A helical surface that sets acidic side chains beside aliphatic ones poses a double problem: a binder must cover the nonpolar groups without stripping water from carboxylates that it cannot pair. The target here, a plasmid stabilization protein from Asticcacaulis, offers such a surface, and the binder is a nanobody. All structures and binding effects that follow are computed, and none is measured.

Target sequence: MMVFITRQALADLEDIADFIAQDSPVQAVRFALELKGFCLGLGDRPRGYAQIEGLGEFRRAPYGNYSVFYRLAGADLRISRILHSARLVNADILTD

Starting nanobody, numbered sequentially along the chain: QVQLVESGGGLVQAGGSLRLSCAASRRIDDFKAMAWFRQAPGKEREFVAKIRNLFGTETYGDSVKGRFTISRDKGKNTVYLQMDSLKPEDTAVYYCAATERRYSGTSASDYDYWGQGTQVTVSS

Modelled complex:
């Protein structure tokens, strides 16, 4: 499936990179690019992660200390948010 | 040293379009974000748009959302502001700004480097 990373999810990636860069600018860029690649790779197995109970069509793919939230929209896989795994999540945070 | 030079301003009728350019004397990859601000006579400097370095994430002020587009060309070390559906209320001096700080909000105080500005005048 075609993977579309939403504007908000790209901002999440930027925020993650900025957070890591406080300690290691080189690792920040590397991790952010790897995480983006992971997001793009979800299109190979769109249903590889289960739907989240109580959050509609959203699915969660874990990557390190972060969770990638996505949904299937027609022919596209849409990355809605990329958040730290300890963060509490509701439908309002995940809505495009 | 960092120099930012704006160009492309001018006089345009309401409903028209202009494209502003901001040429940087240094690689724009070195900045965390670049932004456009504007200032009308007697008003405070207002945030217009920003673009973040790593993934090109764009943020717009509410008054310009849907009409203006920020973009960049890393090969030319240039940031652009495409302004469509211009209104008389868009009349201002437009400033290019850049920051190396990890936080780049929508406040002018978040930006370290500034251009001299280019005038945009939108007539009715």
């Amino acid at each position: 499936m075609m993977v579309f990373i939403t504007r908000q999810a790209l901002a999440d990636l930027e925020d993650i990179a900025d957070f890591i860069a406080q300690d290691s600018p080189v690792q920040a860029v590397r991790f952010a690019l790897e995480l983006k690649g992971f997001c793009l790779g979800l299109g190979d197995r769109p249903r590889g992660y289960a739907q989240i109970e109580g959050l509609g069509e959203f699915r969660r793919a874990p990557y390190g200390n972060y969770s990638v939230f996505y949904r299937l929209a027609g022919a596209d896989l849409r990355i809605s948010r990329i958040l730290h795994s300890a963060r509490l999540v509701n439908a309002d945070i995940l809505t495009d | 040293q960092v120099q930012l030079v704006e160009s492309g301003g001018g006089l345009v009728q309401a409903g028209g379009s202009l494209r502003l350019s901001c040429a940087a004397s240094r690689r724009i990859d070195d900045f965390k974000a670049m932004a456009w601000f504007r200032q009308a006579p007697g008003k405070e400097r207002e945030f217009v748009a920003k673009i973040r370095n790593l993934f090109g994430t764009e943020t717009y002020g509410d008054s310009v959302k849907g009409r203006f587009t920020i973009s960049r060309d890393k090969g030319k070390n240039t940031v652009y502001l495409q302004m469509d559906s211009l209104k008389p209320e868009d009349t201002a001096v437009y400033y290019c700004a850049a920051t190396e700080r990890r936080y780049s909000g929508t406040s002018a105080s978040d930006y370290d480097y500034w251009g001299q500005g280019t005038q945009v005048t939108v007539s009715s």

In the starting design, which is the first lead, binder Lys32 in CDR1 forms a salt bridge with target Asp18. In CDR2, Arg52 pairs with target Asp15 and Asp18, Leu54 rests on Val29, and Phe55 lies among Leu10, Leu13, Glu14, Ala32, Leu33 and Lys36. In CDR3, Arg102 leans on target Gln22. Mutations always refer to the binder.

With Lys32Tyr, Leu54Val, Phe55Leu and Arg102Asn included, the binder is predicted to fall far short of the current lead. No reliable bound structure emerges. The variant removes the charge facing target Asp18, shrinks the side chains against Val29 and the Leu13 patch, and shortens the one reaching Gln22. Any of these losses could be responsible.

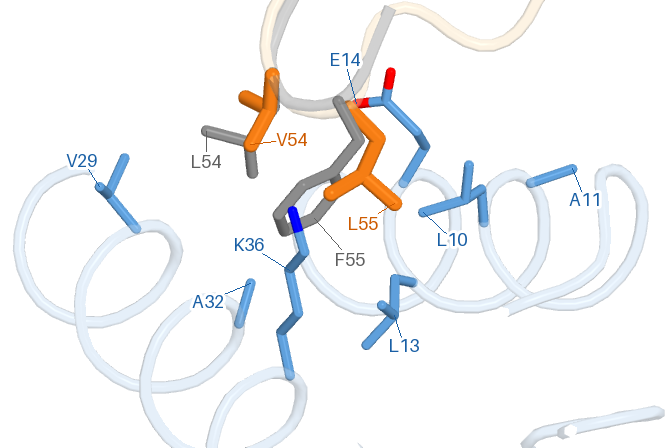
Phe55Leu and Leu54Val, laid onto the earlier pose near target Leu13, Glu14 and Val29, with old side chains gray, new ones orange and target residues blue. Each close-up shows one of several predicted models, with close polar atoms joined by dashes; the description keeps to bonds found in a majority of the models.

Under Phe31Leu in CDR1 and Tyr103Arg in CDR3, computed affinity holds steady. Neither position makes a lasting target contact before or after mutation, which may explain the tolerance. Binder Arg102 gains a hydrogen bond to the backbone of target Ala21, to no evident advantage, and the lead is unchanged.

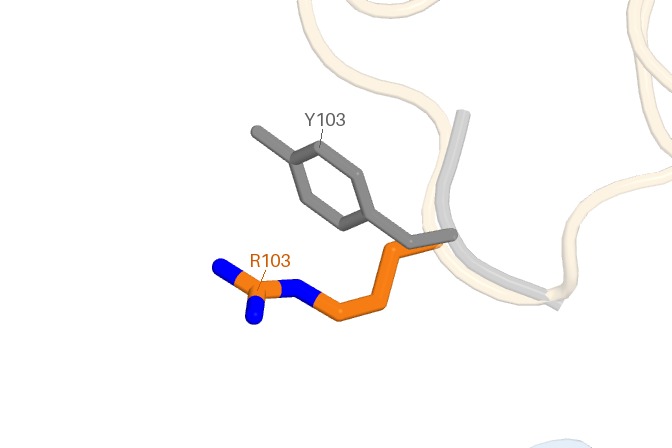
Tyr103Arg, with no target residue close enough to be drawn.

In the Lys32Arg and Asn53Phe variant, predicted binding is stronger, and this design becomes the current lead. Lysine paired only with target Asp18, whereas arginine also forms a salt bridge with Glu14 and a hydrogen bond to its backbone. A broad guanidinium group is well suited to spanning acids one helical turn apart. Binder residue 53 only grazes Glu14 in either form, and Thr57 gains contact with target Leu10. Arginine is the more obvious explanation, although the two mutations are not separated.

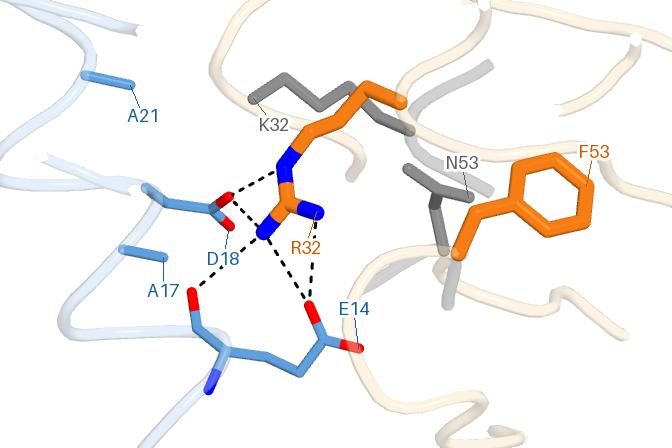
Lys32Arg and Asn53Phe beside target Glu14, Ala17, Asp18 and Ala21.

The variant carrying Phe53Ile, Phe55Tyr, Gly56Arg and Arg102Thr is expected to bind far less tightly than the current lead, and it has no dependable pose. Binder Gly56 had hydrogen bonded to target Glu14 through its backbone, a close approach that a large side chain might obstruct. The variant also adds a hydroxyl to the ring at 55 and shortens the side chain that lay on target Ala21 and Gln22, so the cause is unresolved.

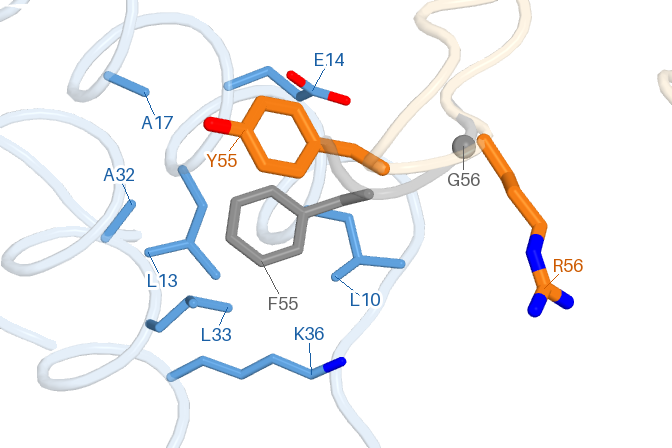
Phe55Tyr and Gly56Arg, laid onto the earlier pose near target Leu10, Leu13, Glu14 and Leu33.

With Arg52Asn and Arg102Gly, engagement with the target likely fades. Binder Asn52 hydrogen bonds to target Glu14, but this short, neutral amide cannot replace the salt bridges to Asp15 and Asp18. Gly102 scarcely reaches the target, although binder Tyr103 moves onto Gln22, and Arg32 loses its bond to the Glu14 backbone. Lost charge pairing at 52 is a plausible cause, and Arg52 stays.

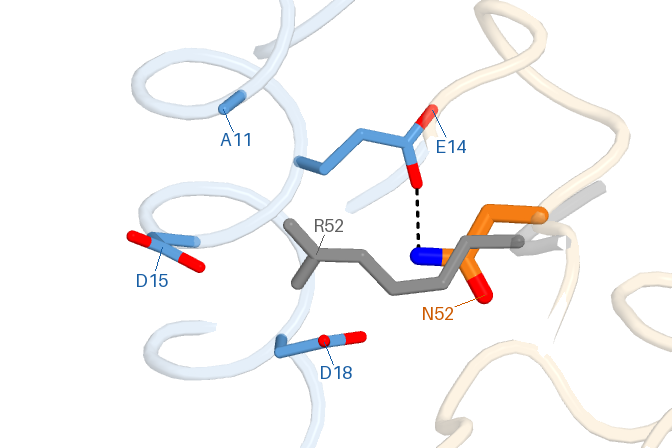
Arg52Asn opposite target Ala11, Glu14, Asp15 and Asp18.

With Arg32Lys and Tyr103Arg included, the binder is predicted to track the current lead closely. Binder Lys32 gives up the bonds to target Glu14 and Asp18 and merely brushes Asp18 and Ala21, while Arg103 finds no regular partner. The contacts do not explain why this loss costs so little. Neither mutation is adopted.

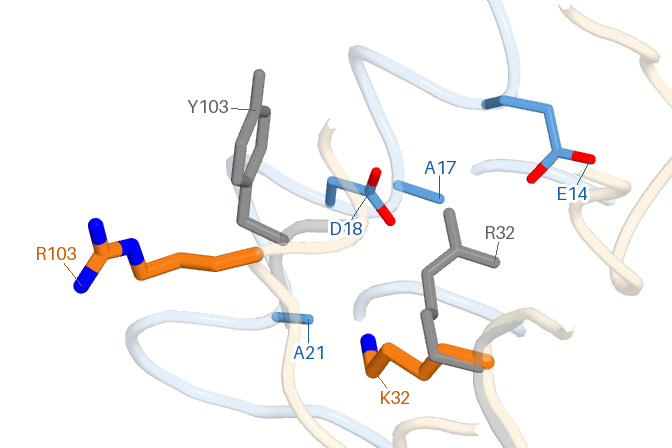
Arg32Lys and Tyr103Arg, shown with target Glu14, Ala17, Asp18 and Ala21.

Under Leu54Phe, computed affinity goes down. The CDR2 ring keeps leucine's contact with target Val29, adds Ala17, and makes a backbone hydrogen bond to Glu14. Binder Arg102 also gains packing on target Asp18 and Phe19, but Arg32 loses its hold on Glu14. The bulkier residue may disturb the fit of its neighbors. Added contacts need not make a better design, and leucine is retained.

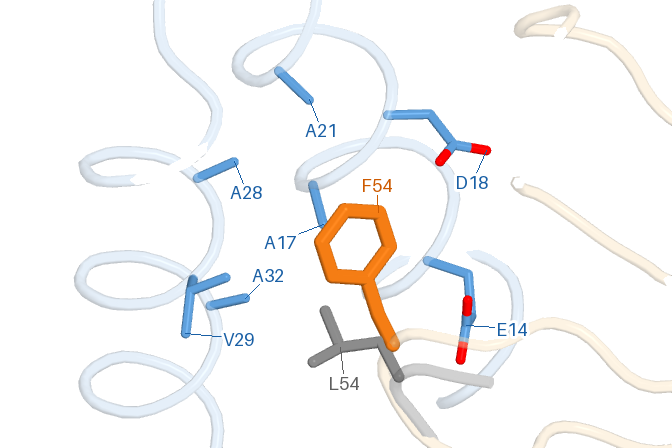
Leu54Phe among target Glu14, Ala17, Val29 and Ala32.

In the Phe55Tyr variant, predicted binding is far weaker than in the current lead, with no credible docked structure. Here the only difference is a hydroxyl group. Binder Phe55 fits against target Leu13, Ala32, Leu33 and the side chains of Glu14 and Lys36, a setting that probably offers the hydroxyl too little room or no hydrogen-bonding partner. This mutation could by itself account for the earlier result in which it took part.

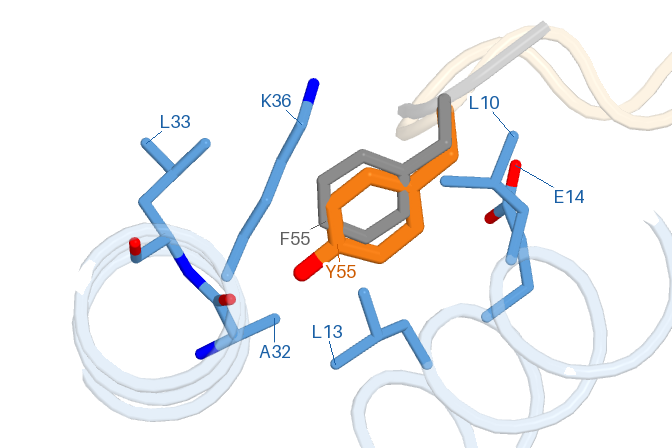
Phe55Tyr, laid onto the earlier pose among target Leu10, Leu13, Ala32, Leu33 and Lys36.

The Arg101Gly variant is expected to bind more tightly, and it becomes the current lead. Neither residue at this CDR3 position holds a contact with the target, so the effect is presumably indirect: glycine permits backbone conformations that may let the loop settle differently. Binder Ser104 gains a hydrogen bond to target Asp18. Arg32 meanwhile loses its bonds to Glu14, so these bonds alone do not decide an outcome.

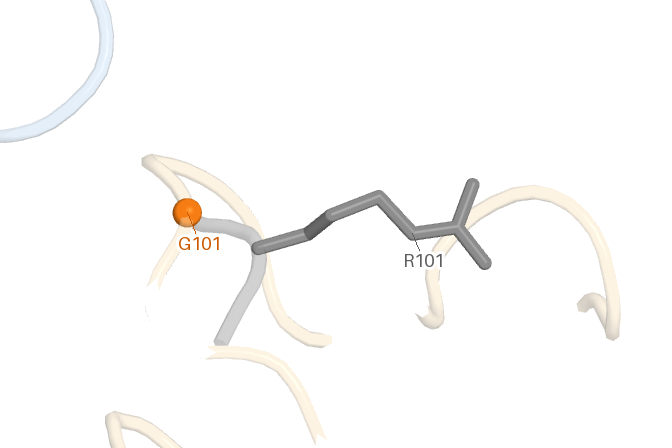
Arg101Gly, with no target residue near enough to appear.

With Phe31Leu, Arg102Gly, Tyr103Arg and Ser104Ala, engagement likely intensifies, and all four are carried forward. Binder Arg102 gives up its packing on target Ala21, Gln22 and Pro25 and its bond to the Gln22 backbone, and Ala104 lacks the hydroxyl that bound Asp18. Leu31 stays clear of the target and Arg103 only skims it. However, Arg32 recovers its bonds to Glu14. A trimmed CDR3 may allow better seating, but no single mutation can be credited. Since Arg102Gly is tolerated here, suspicion for the earlier decline falls more heavily on Arg52Asn.

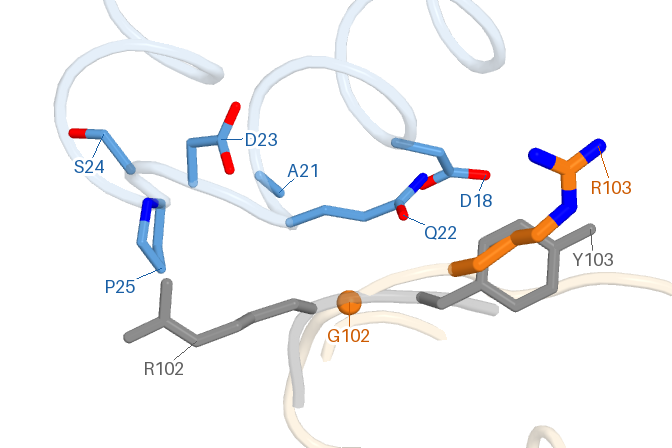
Arg102Gly and Tyr103Arg near target Asp18, Ala21, Gln22 and Pro25.

With Arg32His, Arg52Tyr, Thr57Tyr and Ala104Tyr included, the binder is predicted to underperform the current lead by a wide margin. No trustworthy pose is found. Both arginines serving target Glu14, Asp15 and Asp18 give way to largely uncharged rings. Tyrosine also replaces binder Thr57, which fitted against target Leu10 and Ala11 and hydrogen bonded to Glu14. Lost charge and added bulk may both contribute.

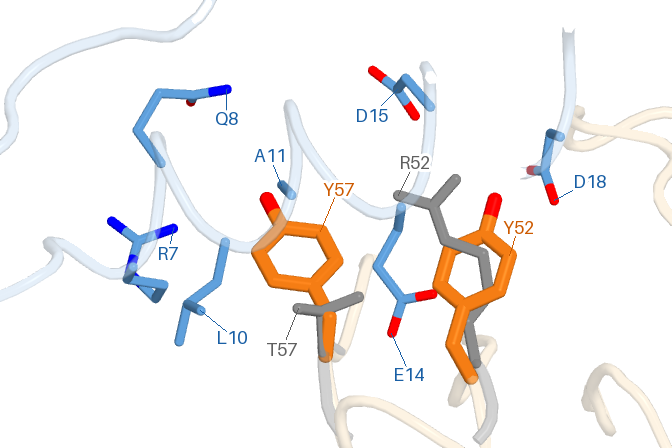
Thr57Tyr and Arg52Tyr, laid onto the earlier pose near target Leu10, Ala11, Glu14, Asp15 and Asp18.

Under Arg52Lys, Leu54Ser, Phe55Trp and Gly102Arg, computed affinity drops steeply, and the binding mode becomes uncertain. Lysine keeps the charge at 52 but has less capacity to span target Asp15 and Asp18. Serine withdraws nonpolar cover from target Val29, and tryptophan may overfill the space that phenylalanine occupied. Their separate effects, and that of restoring Arg102, remain unknown.

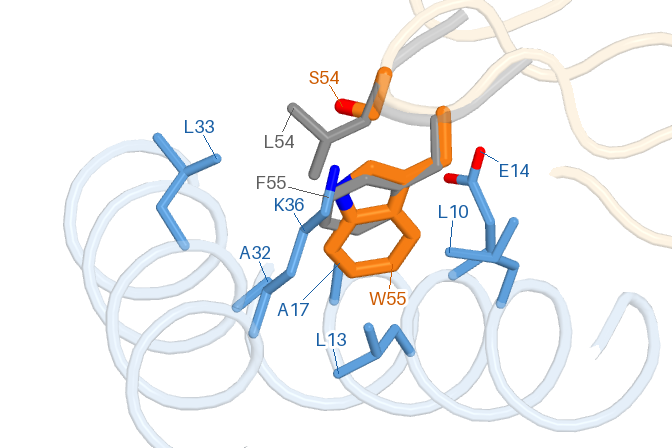
Phe55Trp and Leu54Ser, laid onto the earlier pose near target Leu13, Ala17, Ala32 and Leu33.

In the Arg52Tyr, Phe55Glu, Thr57Asp and Arg103Lys variant, predicted binding is far weaker than in the current lead. Again the complex cannot be modelled with confidence. The variant removes a cation from beside target Asp15 and Asp18 and brings carboxylates toward Glu14, one of them into the leucine-lined patch. Repulsion and the cost of burying charge are likelier causes than the conservative exchange at 103.

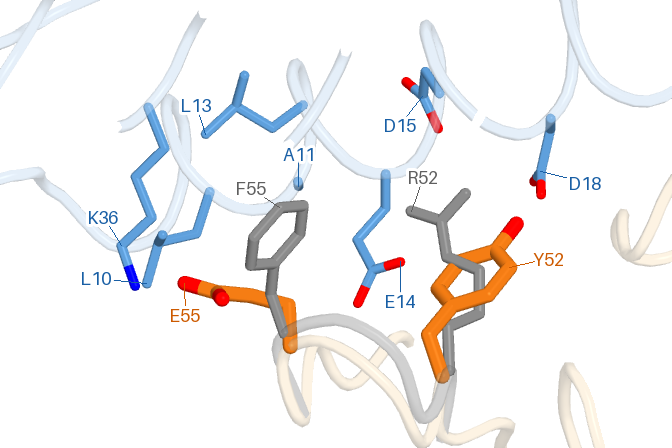
Phe55Glu and Arg52Tyr, laid onto the earlier pose near target Leu13, Glu14, Asp15 and Asp18.

The variant carrying Arg52Tyr and Phe55Ile is expected to bind less tightly, in a shifted pose. Binder Tyr52 hydrogen bonds to target Asp18 and the Glu14 backbone, but the salt bridges are gone. Ile55 touches target Leu13, Val29, Ala32 and Leu33 while abandoning Leu10, Glu14 and Lys36. Binder Lys50 now pairs with Glu14 as Arg32 releases it. A neutral donor and a smaller hydrophobe thus permit docking, but together appear to be poorer substitutes, and the lead stands.

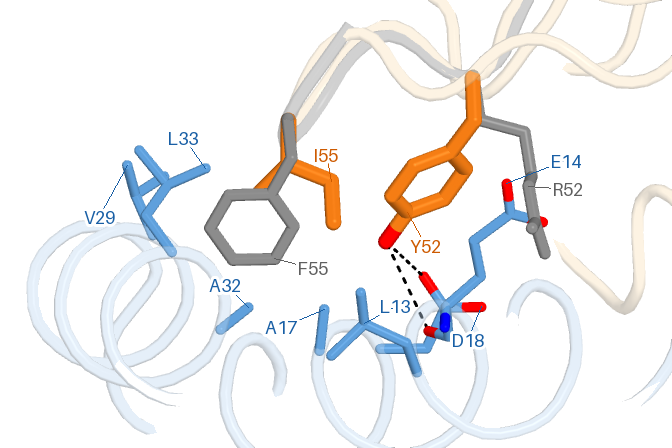
Phe55Ile and Arg52Tyr, with the old binder laid onto the new pose near target Leu13, Glu14, Asp18 and Val29.

With Thr99Val and Glu100Val, engagement likely intensifies, and the pair enters the current lead. These positions at the start of CDR3 make no sustained target contact in either form. Farther along the loop, binder Arg103 now packs on target Gln22, and the backbone of Ala104 hydrogen bonds to Asp18. The valines may shape the loop favorably, and removing a negative charge may help near an acidic surface.

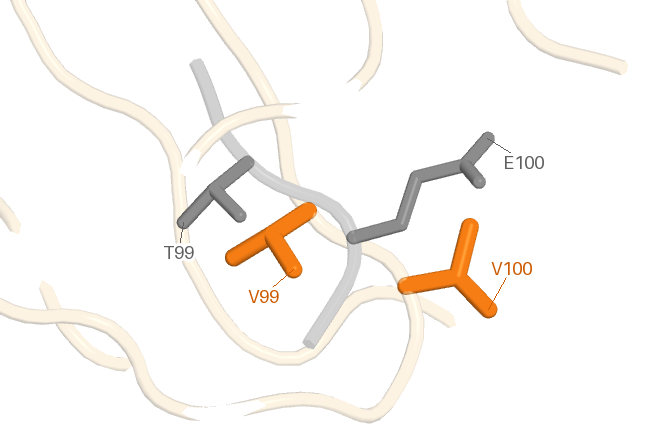
Thr99Val and Glu100Val, with no target residue within drawing distance.

With Arg32Lys alone, the binder is predicted to fall far below the current lead. Lysine keeps the salt bridge to target Asp18 but loses both bonds to Glu14. Although binder Thr57 gains a backbone bond to Glu14, Leu54 leaves target Leu33, and the new CDR3 contacts with Gln22 and Asp18 disappear. The same mutation cost little earlier, alongside Tyr103Arg and with a different CDR3, so the value of arginine seems to depend on the surrounding loops.

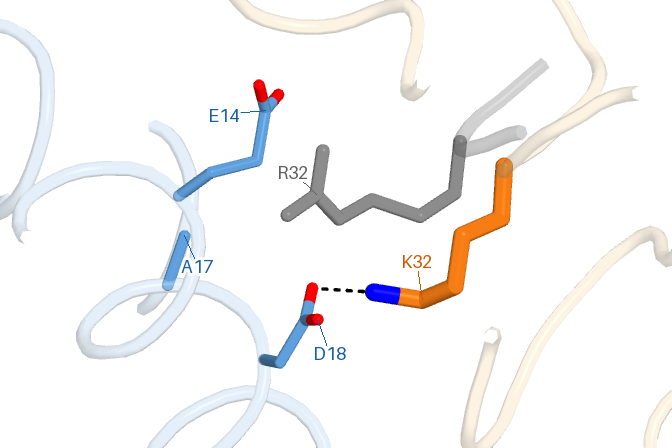
Arg32Lys facing target Glu14, Ala17 and Asp18.

The best design overall is the lead that acquired the two valines. It carries Phe31Leu, Lys32Arg, Asn53Phe, Thr99Val, Glu100Val, Arg101Gly, Arg102Gly, Tyr103Arg and Ser104Ala. It is predicted to bind far better than the start, with a confidently modelled interface.

Final sequence: QVQLVESGGGLVQAGGSLRLSCAASRRIDDLRAMAWFRQAPGKEREFVAKIRFLFGTETYGDSVKGRFTISRDKGKNTVYLQMDSLKPEDTAVYYCAAVVGGRAGTSASDYDYWGQGTQVTVSS

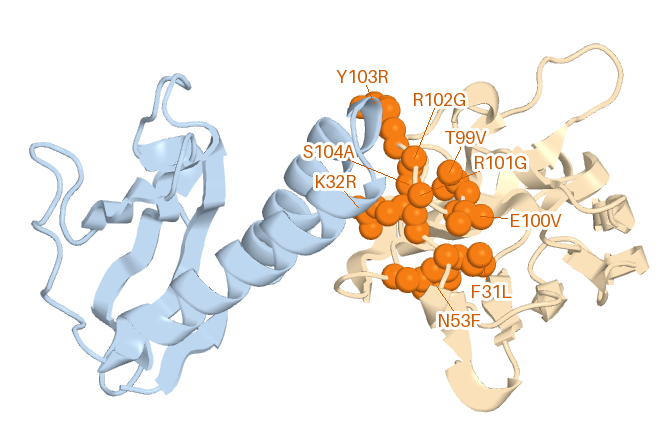
The final complex, with the target pale blue, the binder pale orange and side chains that differ from the start as orange spheres.

For this target, the predictions favor arginines at binder positions 32 and 52, the first spanning target Glu14 and Asp18, the second Asp15 and Asp18. They favor phenylalanine at 55 in the patch formed by target Leu10, Leu13, Ala32 and Leu33, and leucine at 54 against Val29 and Leu33. Binder Gly56 and Thr57 complete the fit around target Glu14, although neither is tested alone. In CDR3, the preference is for valines at 99 and 100, glycines at 101 and 102, and Arg103 and Ala104 lying along target Gln22 and Asp18, with only Gly101 supported by a single mutation.

The clearest things to avoid are a hydroxyl on the ring at 55, phenylalanine at 54, and lysine at 32 once CDR3 has its final form. Combined mutations also argue against replacing Arg52 or bringing acidic side chains toward target Glu14. The predictions favor keeping the CDR2 contact residues intact and adjusting the loops around them.